Biochemist: A tryptophan sits in the middle of this site, right beside another. The target is a DUF1033 family protein from Bacilli, possibly just one domain, and the binder is a nanobody, numbered sequentially rather than by an antibody scheme.

Target: MYEVIYMKADFEPWWMFEGWEEEVLSRQTFFDECHAMNFLEETLSNLRVKYKNESVKKNCFFAFWSENEKLSCEACSDDLQIYHGIILLFEGRPYSKWK

Starting nanobody: QVQLQESGGGSVQAGGSLRLSCVASGSTFGILLIDWYRQAPGKQRELVAGIAYRGITDYGDFVKGRFTISRDNAKNTVYLQMDSLKPEDTAVYYCAARKRIARFMTKRYWGHGTQVTVSS

Folding the sequences together gives this model.
Amino acid sequence: MYEVIYMKADFEPWWMFEGWEEEVLSRQTFFDECHAMNFLEETLSNLRVKYKNESVKKNCFFAFWSENEKLSCEACSDDLQIYHGIILLFEGRPYSKWK
Amino acid sequence: QVQLQESGGGSVQAGGSLRLSCVASGSTFGILLIDWYRQAPGKQRELVAGIAYRGITDYGDFVKGRFTISRDNAKNTVYLQMDSLKPEDTAVYYCAARKRIARFMTKRYWGHGTQVTVSS
Repeated sequence: MYEVIYMKADFEPWWMFEGWEEEVLSRQTFFDECHAMNFLEETLSNLRVKYKNESVKKNCFFAFWSENEKLSCEACSDDLQIYHGIILLFEGRPYSKWK
Repeated sequence: QVQLQESGGGSVQAGGSLRLSCVASGSTFGILLIDWYRQAPGKQRELVAGIAYRGITDYGDFVKGRFTISRDNAKNTVYLQMDSLKPEDTAVYYCAARKRIARFMTKRYWGHGTQVTVSS
């Protein structure tokens, strides 16, 4: 079972900090790899139009951001960068071709 | 409040090795990640390596294969083993931590930095 996760957080998705599942905004589930990859490709294409900054790790974690999308944090004495994260999961784990 | 203390910097010849240490103290509950950044004069600060509390690691592209990050939870210490050092690795190396202080709020703390100098 494949899942395409969309999340929004002040950290990049590949860290998978404890509790990251609470930051998930949507989840799409697929039994078929081709359908999952088509959905992922369409999702990434849409985000690439919207955000000029992108980073990819392990071909299954994608982070998108705009420099001006930040969360004000007085307790931090700083602004927090907001990341739009995409995660491709297989069997509940980060997708890997070399299983 | 989290305090970070770096150590292990110094001068070495190209091809040499150094081991940096970062000790976290104070209110360390809730630390999610400790990472190393570096900054050379006139350049932007860049990620070197990071280790999350659950053991996930990441490295800057320039590091691949030469540096290894590790953690000793009993000592609240993160190590950066730097091998095959090059003159372009010369920089101030900063330890940083990200601590969850609230939902959707991850505060970043910085150490004071330690100098690494690699001569040709």

Structural biologist: That is target W15, on a helix, with F17 and the acidic D10, E12, E22 and E23 also in the site. Every structure and binding effect we discuss is computed, not measured.

Biochemist: Up, down or flat: how does the nanobody replacement L33A/G50E/R98Q affect binding?

Structural biologist: Sharply down, in the prediction. In the starting design, CDR1's L33 covers target W15 and F17, CDR2's G50 grazes W15, and CDR3's R98 pairs with target E12. The candidate cannot be placed reliably, perhaps because it shrinks a hydrophobic contact and puts a charge beside the tryptophan.

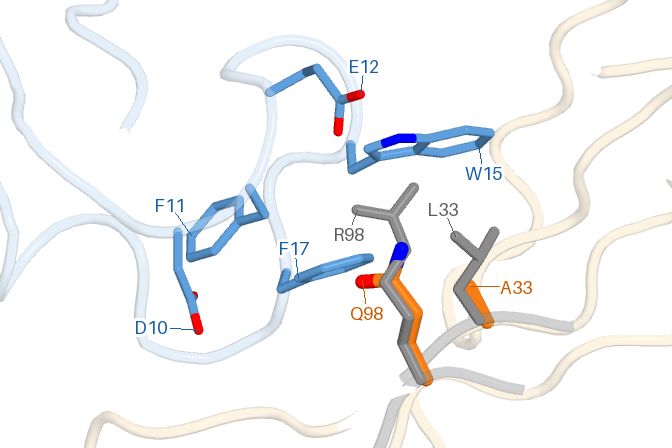
R98Q and L33A overlaid on the earlier pose near target E12, W15 and F17, with old side chains gray, new ones orange and target residues blue. Only one of the repeated predictions is pictured each time, with dashes for its possible hydrogen bonds; the discussion ignores those that don't recur across predictions.

Biochemist: Can I order Y59F/I101K/R103L without worrying about losing binding?

Structural biologist: No, predicted binding drops. Binder Y59 only brushes target K57, I101 rests against A75, and R103 forms a salt bridge and hydrogen bond with E22. The new pose is uncertain, so the cause is too.

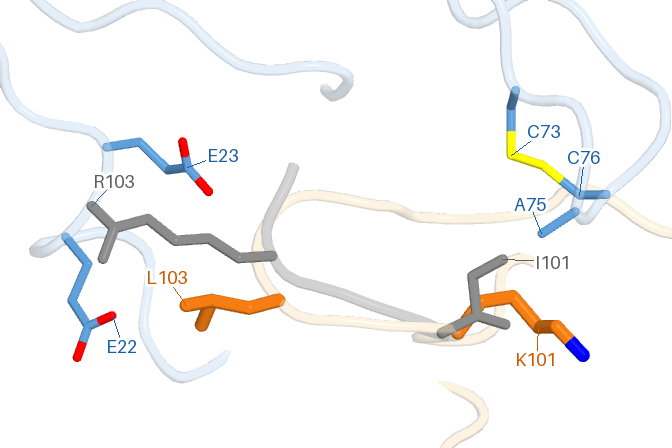
R103L and I101K near target E22, E23 and A75.

Biochemist: Does L33V/R54Q leave binding unchanged?

Structural biologist: No, predicted binding goes up, making this the working design. The smaller valine still covers target W15 and F17, while Q54 skims W15 and M16, where arginine had no lasting contact. Binder I31 reaches target E18, I56 trades W15 for W14 and K58, and R98 leaves E12. The loops may simply sit better, though neither replacement can be credited alone.

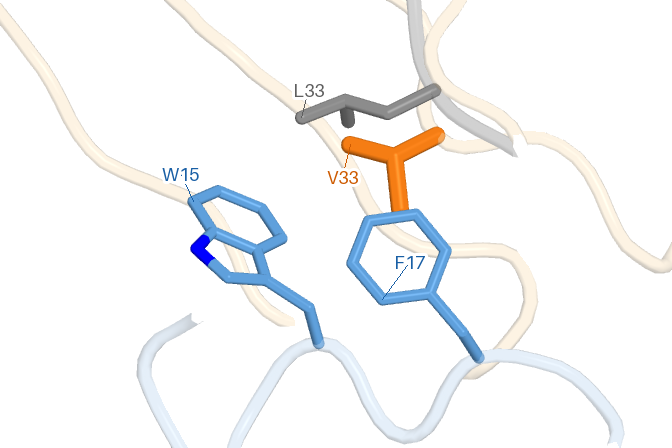
L33V beside target W15 and F17.

Biochemist: Which way does R98T/K107V move binding?

Structural biologist: Far down, by the prediction, with no dependable pose. Binder R98 now lies along target W15 and F17, and threonine is probably too short to cover those rings. K107 has only a glancing contact with target A75.

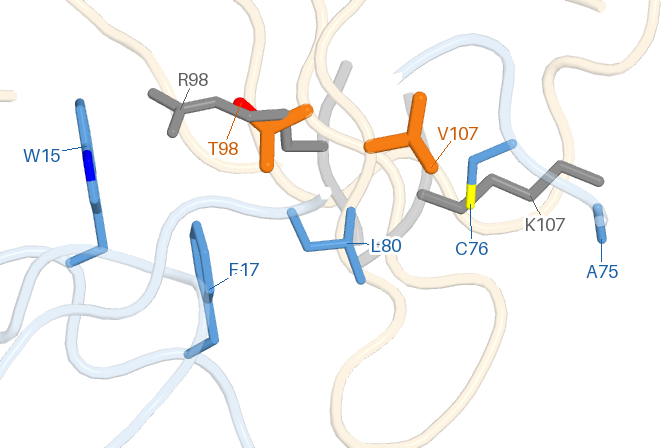
R98T and K107V near target W15, F17 and A75.

Biochemist: Is G50K/D58N safe to order?

Structural biologist: No, expect a large loss. Binder D58 lies against target W15 and forms a salt bridge with K57, which neutral asparagine cannot do. Lysine may also crowd W15 where glycine just fits, but the candidate's placement is too uncertain to tell.

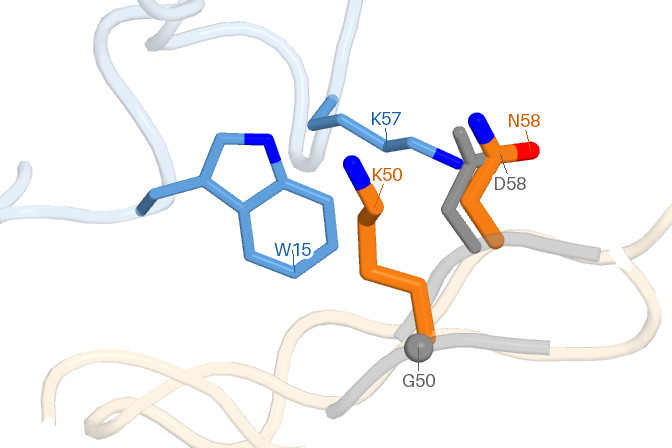
D58N and G50K overlaid on the earlier pose near target W15 and K57.

Biochemist: Does binding stay the same with I56V/R100N?

Structural biologist: No, predicted binding falls steeply, and no clear pose emerges. Binder I56 nestles among target W14, K58 and F61. R100 stretches past F11 and F17, hydrogen-bonds to the G19 backbone and pairs with E22 and E23. Asparagine lacks both that reach and that charge, a plausible contributor.

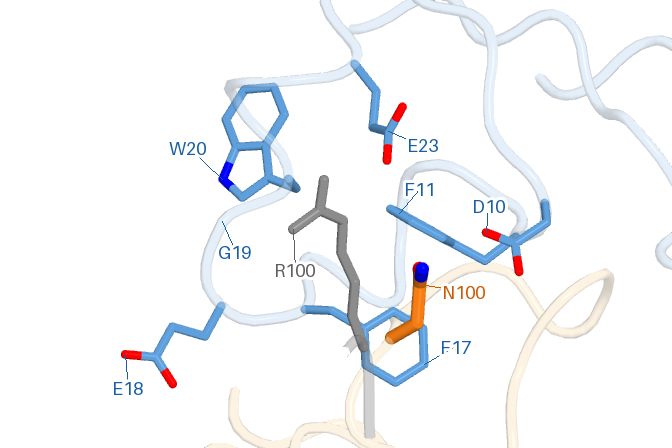
R100N overlaid on the earlier pose near target F11, F17, G19 and E23.

Biochemist: Up, down or flat for R100G/R103E/F104K?

Structural biologist: Down heavily, as modelled, without a trustworthy pose. Binder R100 loses its whole side chain, R103's salt bridge to target E23 gives way to a like charge, and F104's snug contact with K8, A9, L71 and I82 is handed to a charged lysine. Any of these could hurt.

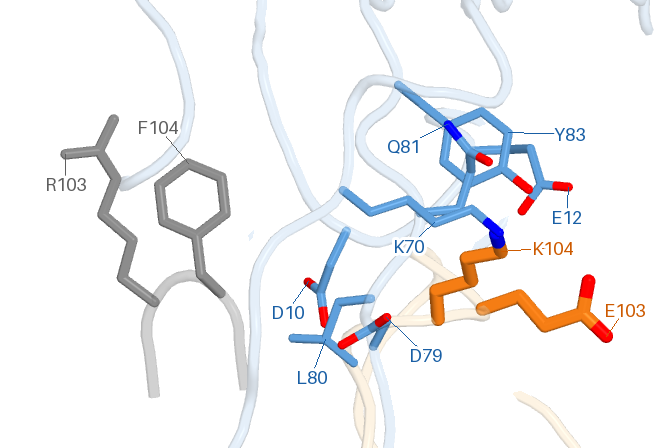
F104K and R103E overlaid on the earlier pose, with target D10, E12, K70 and L80 among the residues drawn.

Biochemist: Could I order T28I/I56T/M105G and keep binding?

Structural biologist: No, a large drop is predicted, and the placement is unreliable. Binder T28 has no regular partner. Threonine at 56 is smaller and more polar than the isoleucine beside target W14 and F61, while glycine removes M105's contact with A75 and may loosen CDR3.

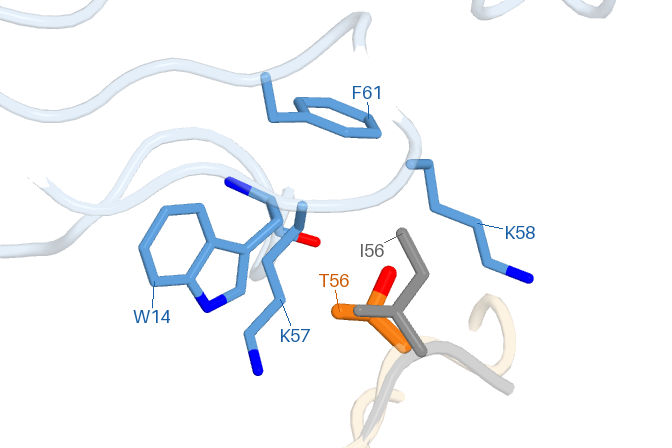
I56T overlaid on the earlier pose near target W14, K58 and F61.

Biochemist: Is binding unaffected by I31K/V33F/D58E?

Structural biologist: No, computed binding is much weaker. Binder F33 still meets target W15 and F17, but K31 hardly reaches E18 despite the opposite charge. E58 keeps W15, loses the K57 salt bridge and comes close to acidic E12. The extra methylene seems to misplace the charge.

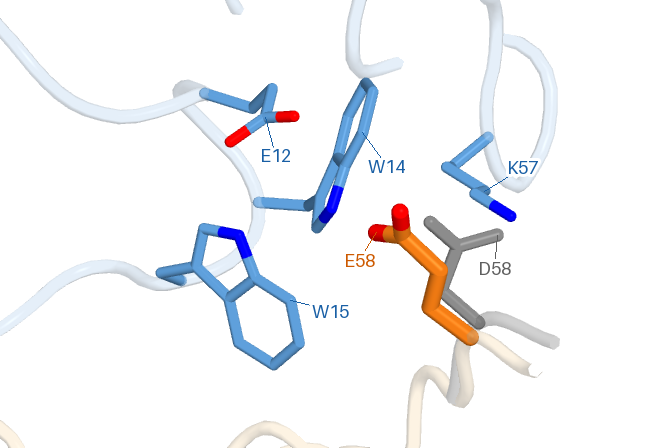
D58E among target E12, W15 and K57.

Biochemist: Which direction for R98W/F104M?

Structural biologist: Up, in the prediction, so this becomes the working design. Binder W98 keeps target W15 and F17 and adds F11; a broad ring plausibly suits that aromatic cluster. Flexible M104 keeps K8, A9 and I82, gives up L71 and gains a backbone hydrogen bond to E23. The gain belongs to the pair, and comes although binder R103 loses E23 and D58 nears E12.

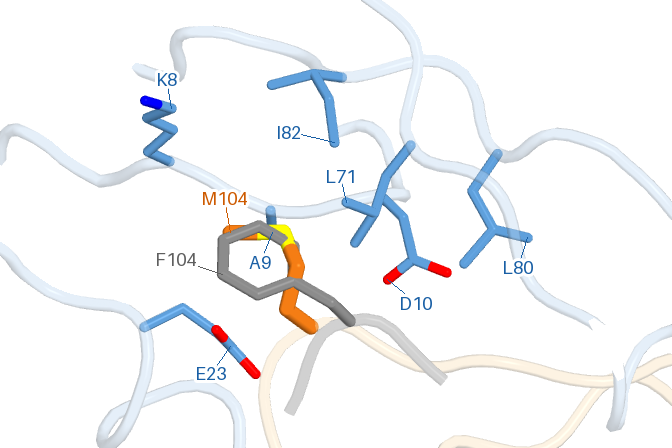
F104M among target K8, A9, E23 and I82.

Biochemist: Can I order I51M/R100L/T106N without risking binding?

Structural biologist: No, binding is expected to plunge, and the pose is unresolved. Binder I51 only grazes target W15. Leucine cannot replace R100's salt bridges to E22 and E23, and asparagine may disturb T106, which hydrogen-bonds to D10 through both backbone and side chain.

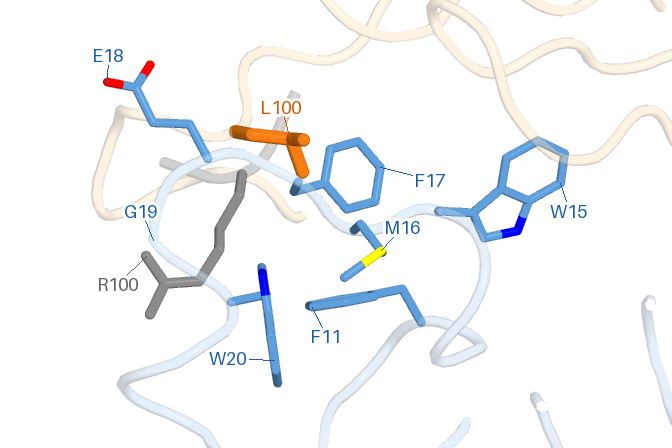
R100L overlaid on the earlier pose near target F11, F17 and G19.

Biochemist: Does M104D/K107I leave binding where it is?

Structural biologist: No, it is predicted to fall a long way, with no convincing pose. Aspartate probably suits neither M104's nonpolar neighbours, target A9 and I82, nor acidic E23. Isoleucine also lacks the amine with which binder K107 can hydrogen-bond to the A75 backbone.

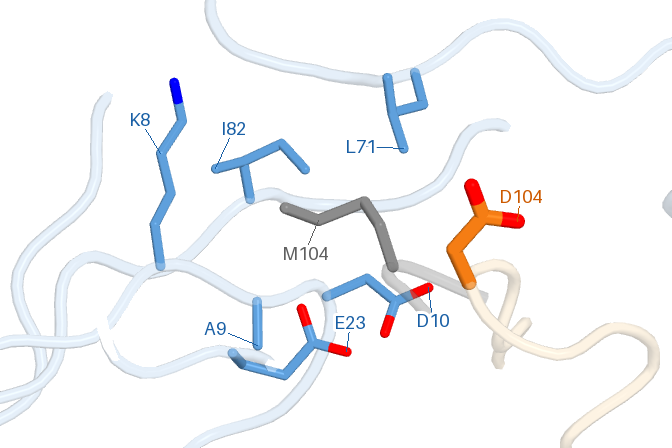
M104D near target A9, E23 and I82.

Biochemist: Up, down or flat with V33L/W98R/M104F?

Structural biologist: Down, as predicted binding goes. These restore three starting residues. Binder L33 still covers target W15 and F17, but R98 leaves the aromatic cluster for E12, and F104 regains L71 while losing the E23 hydrogen bond. Binder I31, A52 and I56 lose contacts too. The restored salt bridge apparently does not compensate.

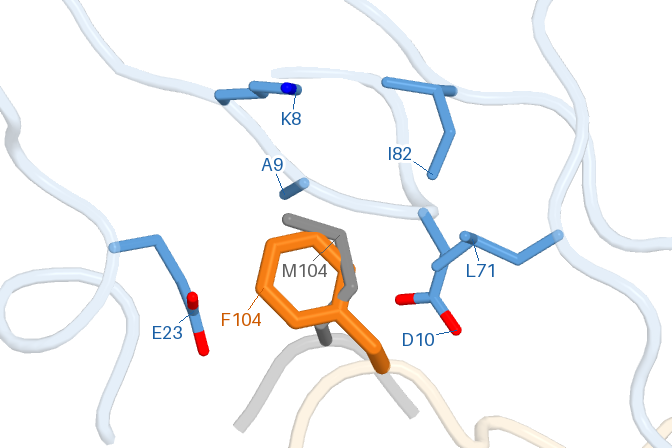
M104F among target A9, E23, L71 and I82.

Biochemist: Would I31Y/T106R be a safe order?

Structural biologist: No, the predicted loss is large. Binder I31 rests against target E18, and T106 fits closely against D10 and F11. Arginine might complement D10's charge, but its bulk may spoil that fit; without a reliable pose, this remains a guess.

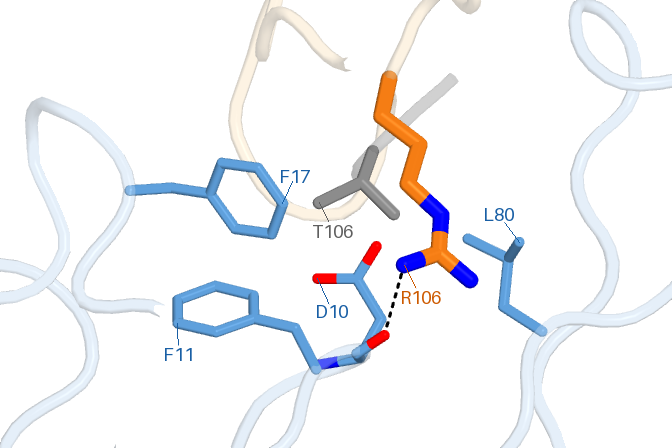
T106R near target D10, F11 and F17.

Biochemist: Does binding hold with V33L/W98R/M105E?

Structural biologist: No, modelled binding drops sharply. Binder L33 keeps its aromatic partners, and R98 again swaps them for target E12. E105 retains methionine's contact with C73 and adds a backbone hydrogen bond to D10. The loss exceeds the one with M104F in place of M105E, perhaps because another acid is unwelcome on this acidic surface.

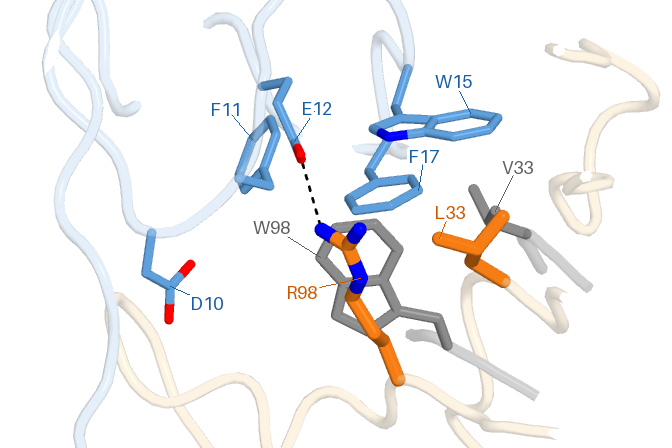
W98R and V33L near target F11, E12, W15 and F17.

Biochemist: Which way does I56L/T106Y go?

Structural biologist: Far down, computationally, and the nanobody shifts. Binder Y106 keeps the backbone bond to target D10 and reaches F17 and E18, but loses the side-chain bond to D10. L56 comes away from W14, K58 and F61, and binder T57 loses its backbone bond to target K57. CDR3's new contacts may come at CDR2's expense.

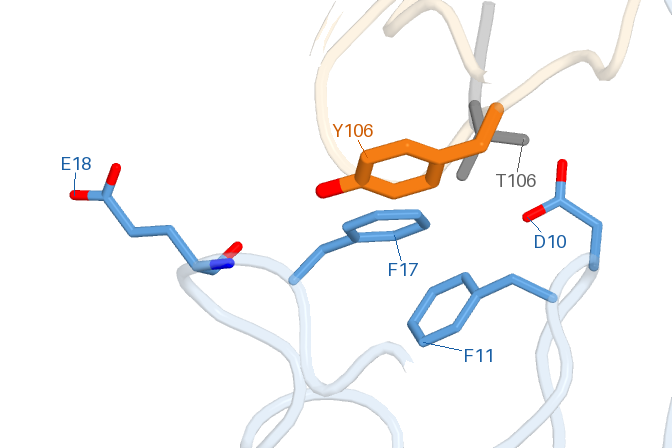
T106Y beside target D10, F11, F17 and E18.

Biochemist: Can I order R103V/K107R and expect to keep binding?

Structural biologist: No, predicted binding is far weaker, and the placement is doubtful. Binder R103 and K107 hydrogen-bond to the target backbone at E22 and A75 respectively. Valine cannot make its bond, though arginine could; the contacts do not settle the cause.

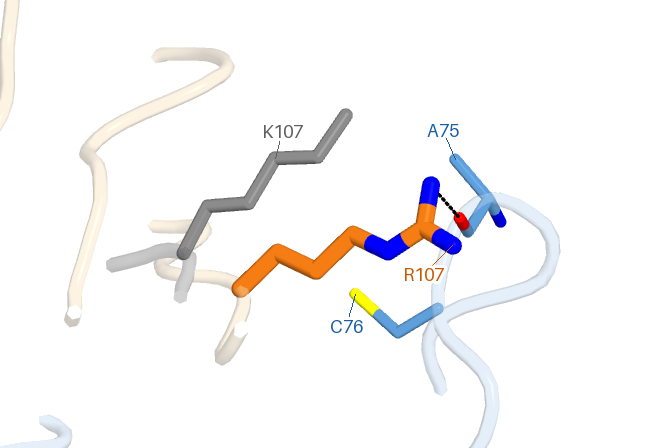
K107R near target A75 and C76.

Biochemist: Does I31L/D35E/R103I leave binding unchanged?

Structural biologist: No, predicted binding rises, and this becomes the working design. Binder L31 keeps target E18, while E35, like the aspartate, has no consistent partner. I103 trades a hydrogen bond for nonpolar contact with E22, so arginine is dispensable there. Binder I56 regains W15, and D58 no longer sits close to E12, possibly easing repulsion. No single replacement is isolated.

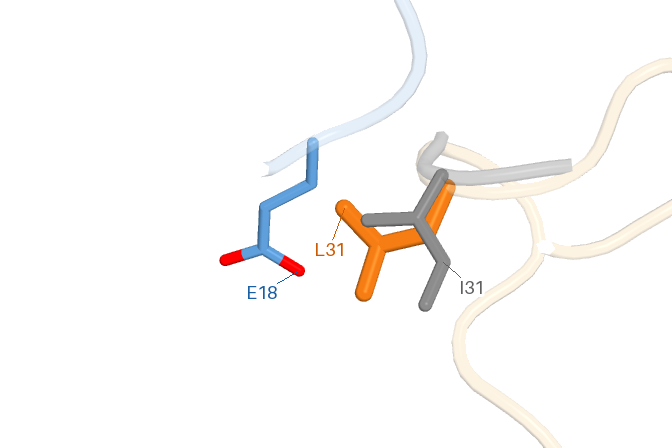
I31L beside target E18.

Biochemist: So which design comes out best overall?

Structural biologist: That last candidate, which carries I31L/L33V/D35E/R54Q/R98W/R103I/F104M. It has a confidently modelled interface and is predicted to bind far better than the start.

Final nanobody: QVQLQESGGGSVQAGGSLRLSCVASGSTFGLLVIEWYRQAPGKQRELVAGIAYQGITDYGDFVKGRFTISRDNAKNTVYLQMDSLKPEDTAVYYCAAWKRIAIMMTKRYWGHGTQVTVSS

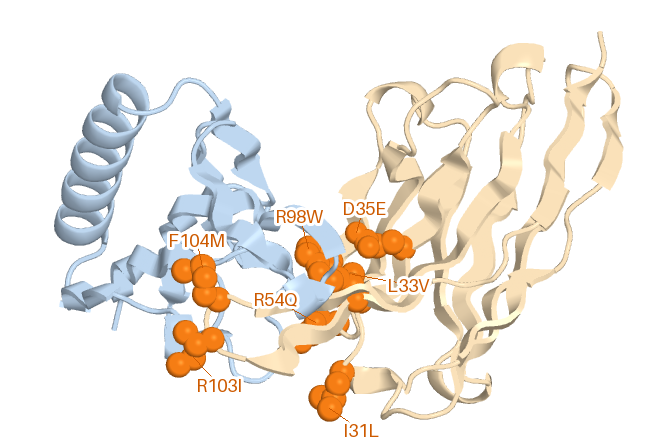
The whole final complex, with the target pale blue, the binder pale orange and side chains that differ from the start as orange spheres.

Biochemist: What does this target want from a binder?

Structural biologist: The predictions favor hydrophobic cover for target F11, W15 and F17, from tryptophan at binder 98 and a compact valine at 33. In CDR2, they favor isoleucine at 56 against target W14 and F61, and aspartate at 58 to pair with target K57. In CDR3, they favor arginine at 100 for target E22 and E23, methionine at 104 against A9 and I82, and threonine at 106 to hydrogen-bond with D10. Aliphatic side chains at binder 31 and 103 can lie along target E18 and E22.

They disfavor candidates that put charges at binder 50 or 104, add acids to CDR3, enlarge T106, or replace I56, D58, R100 or K107. Since replacements always come in groups, these are patterns in the predictions rather than verdicts on single residues.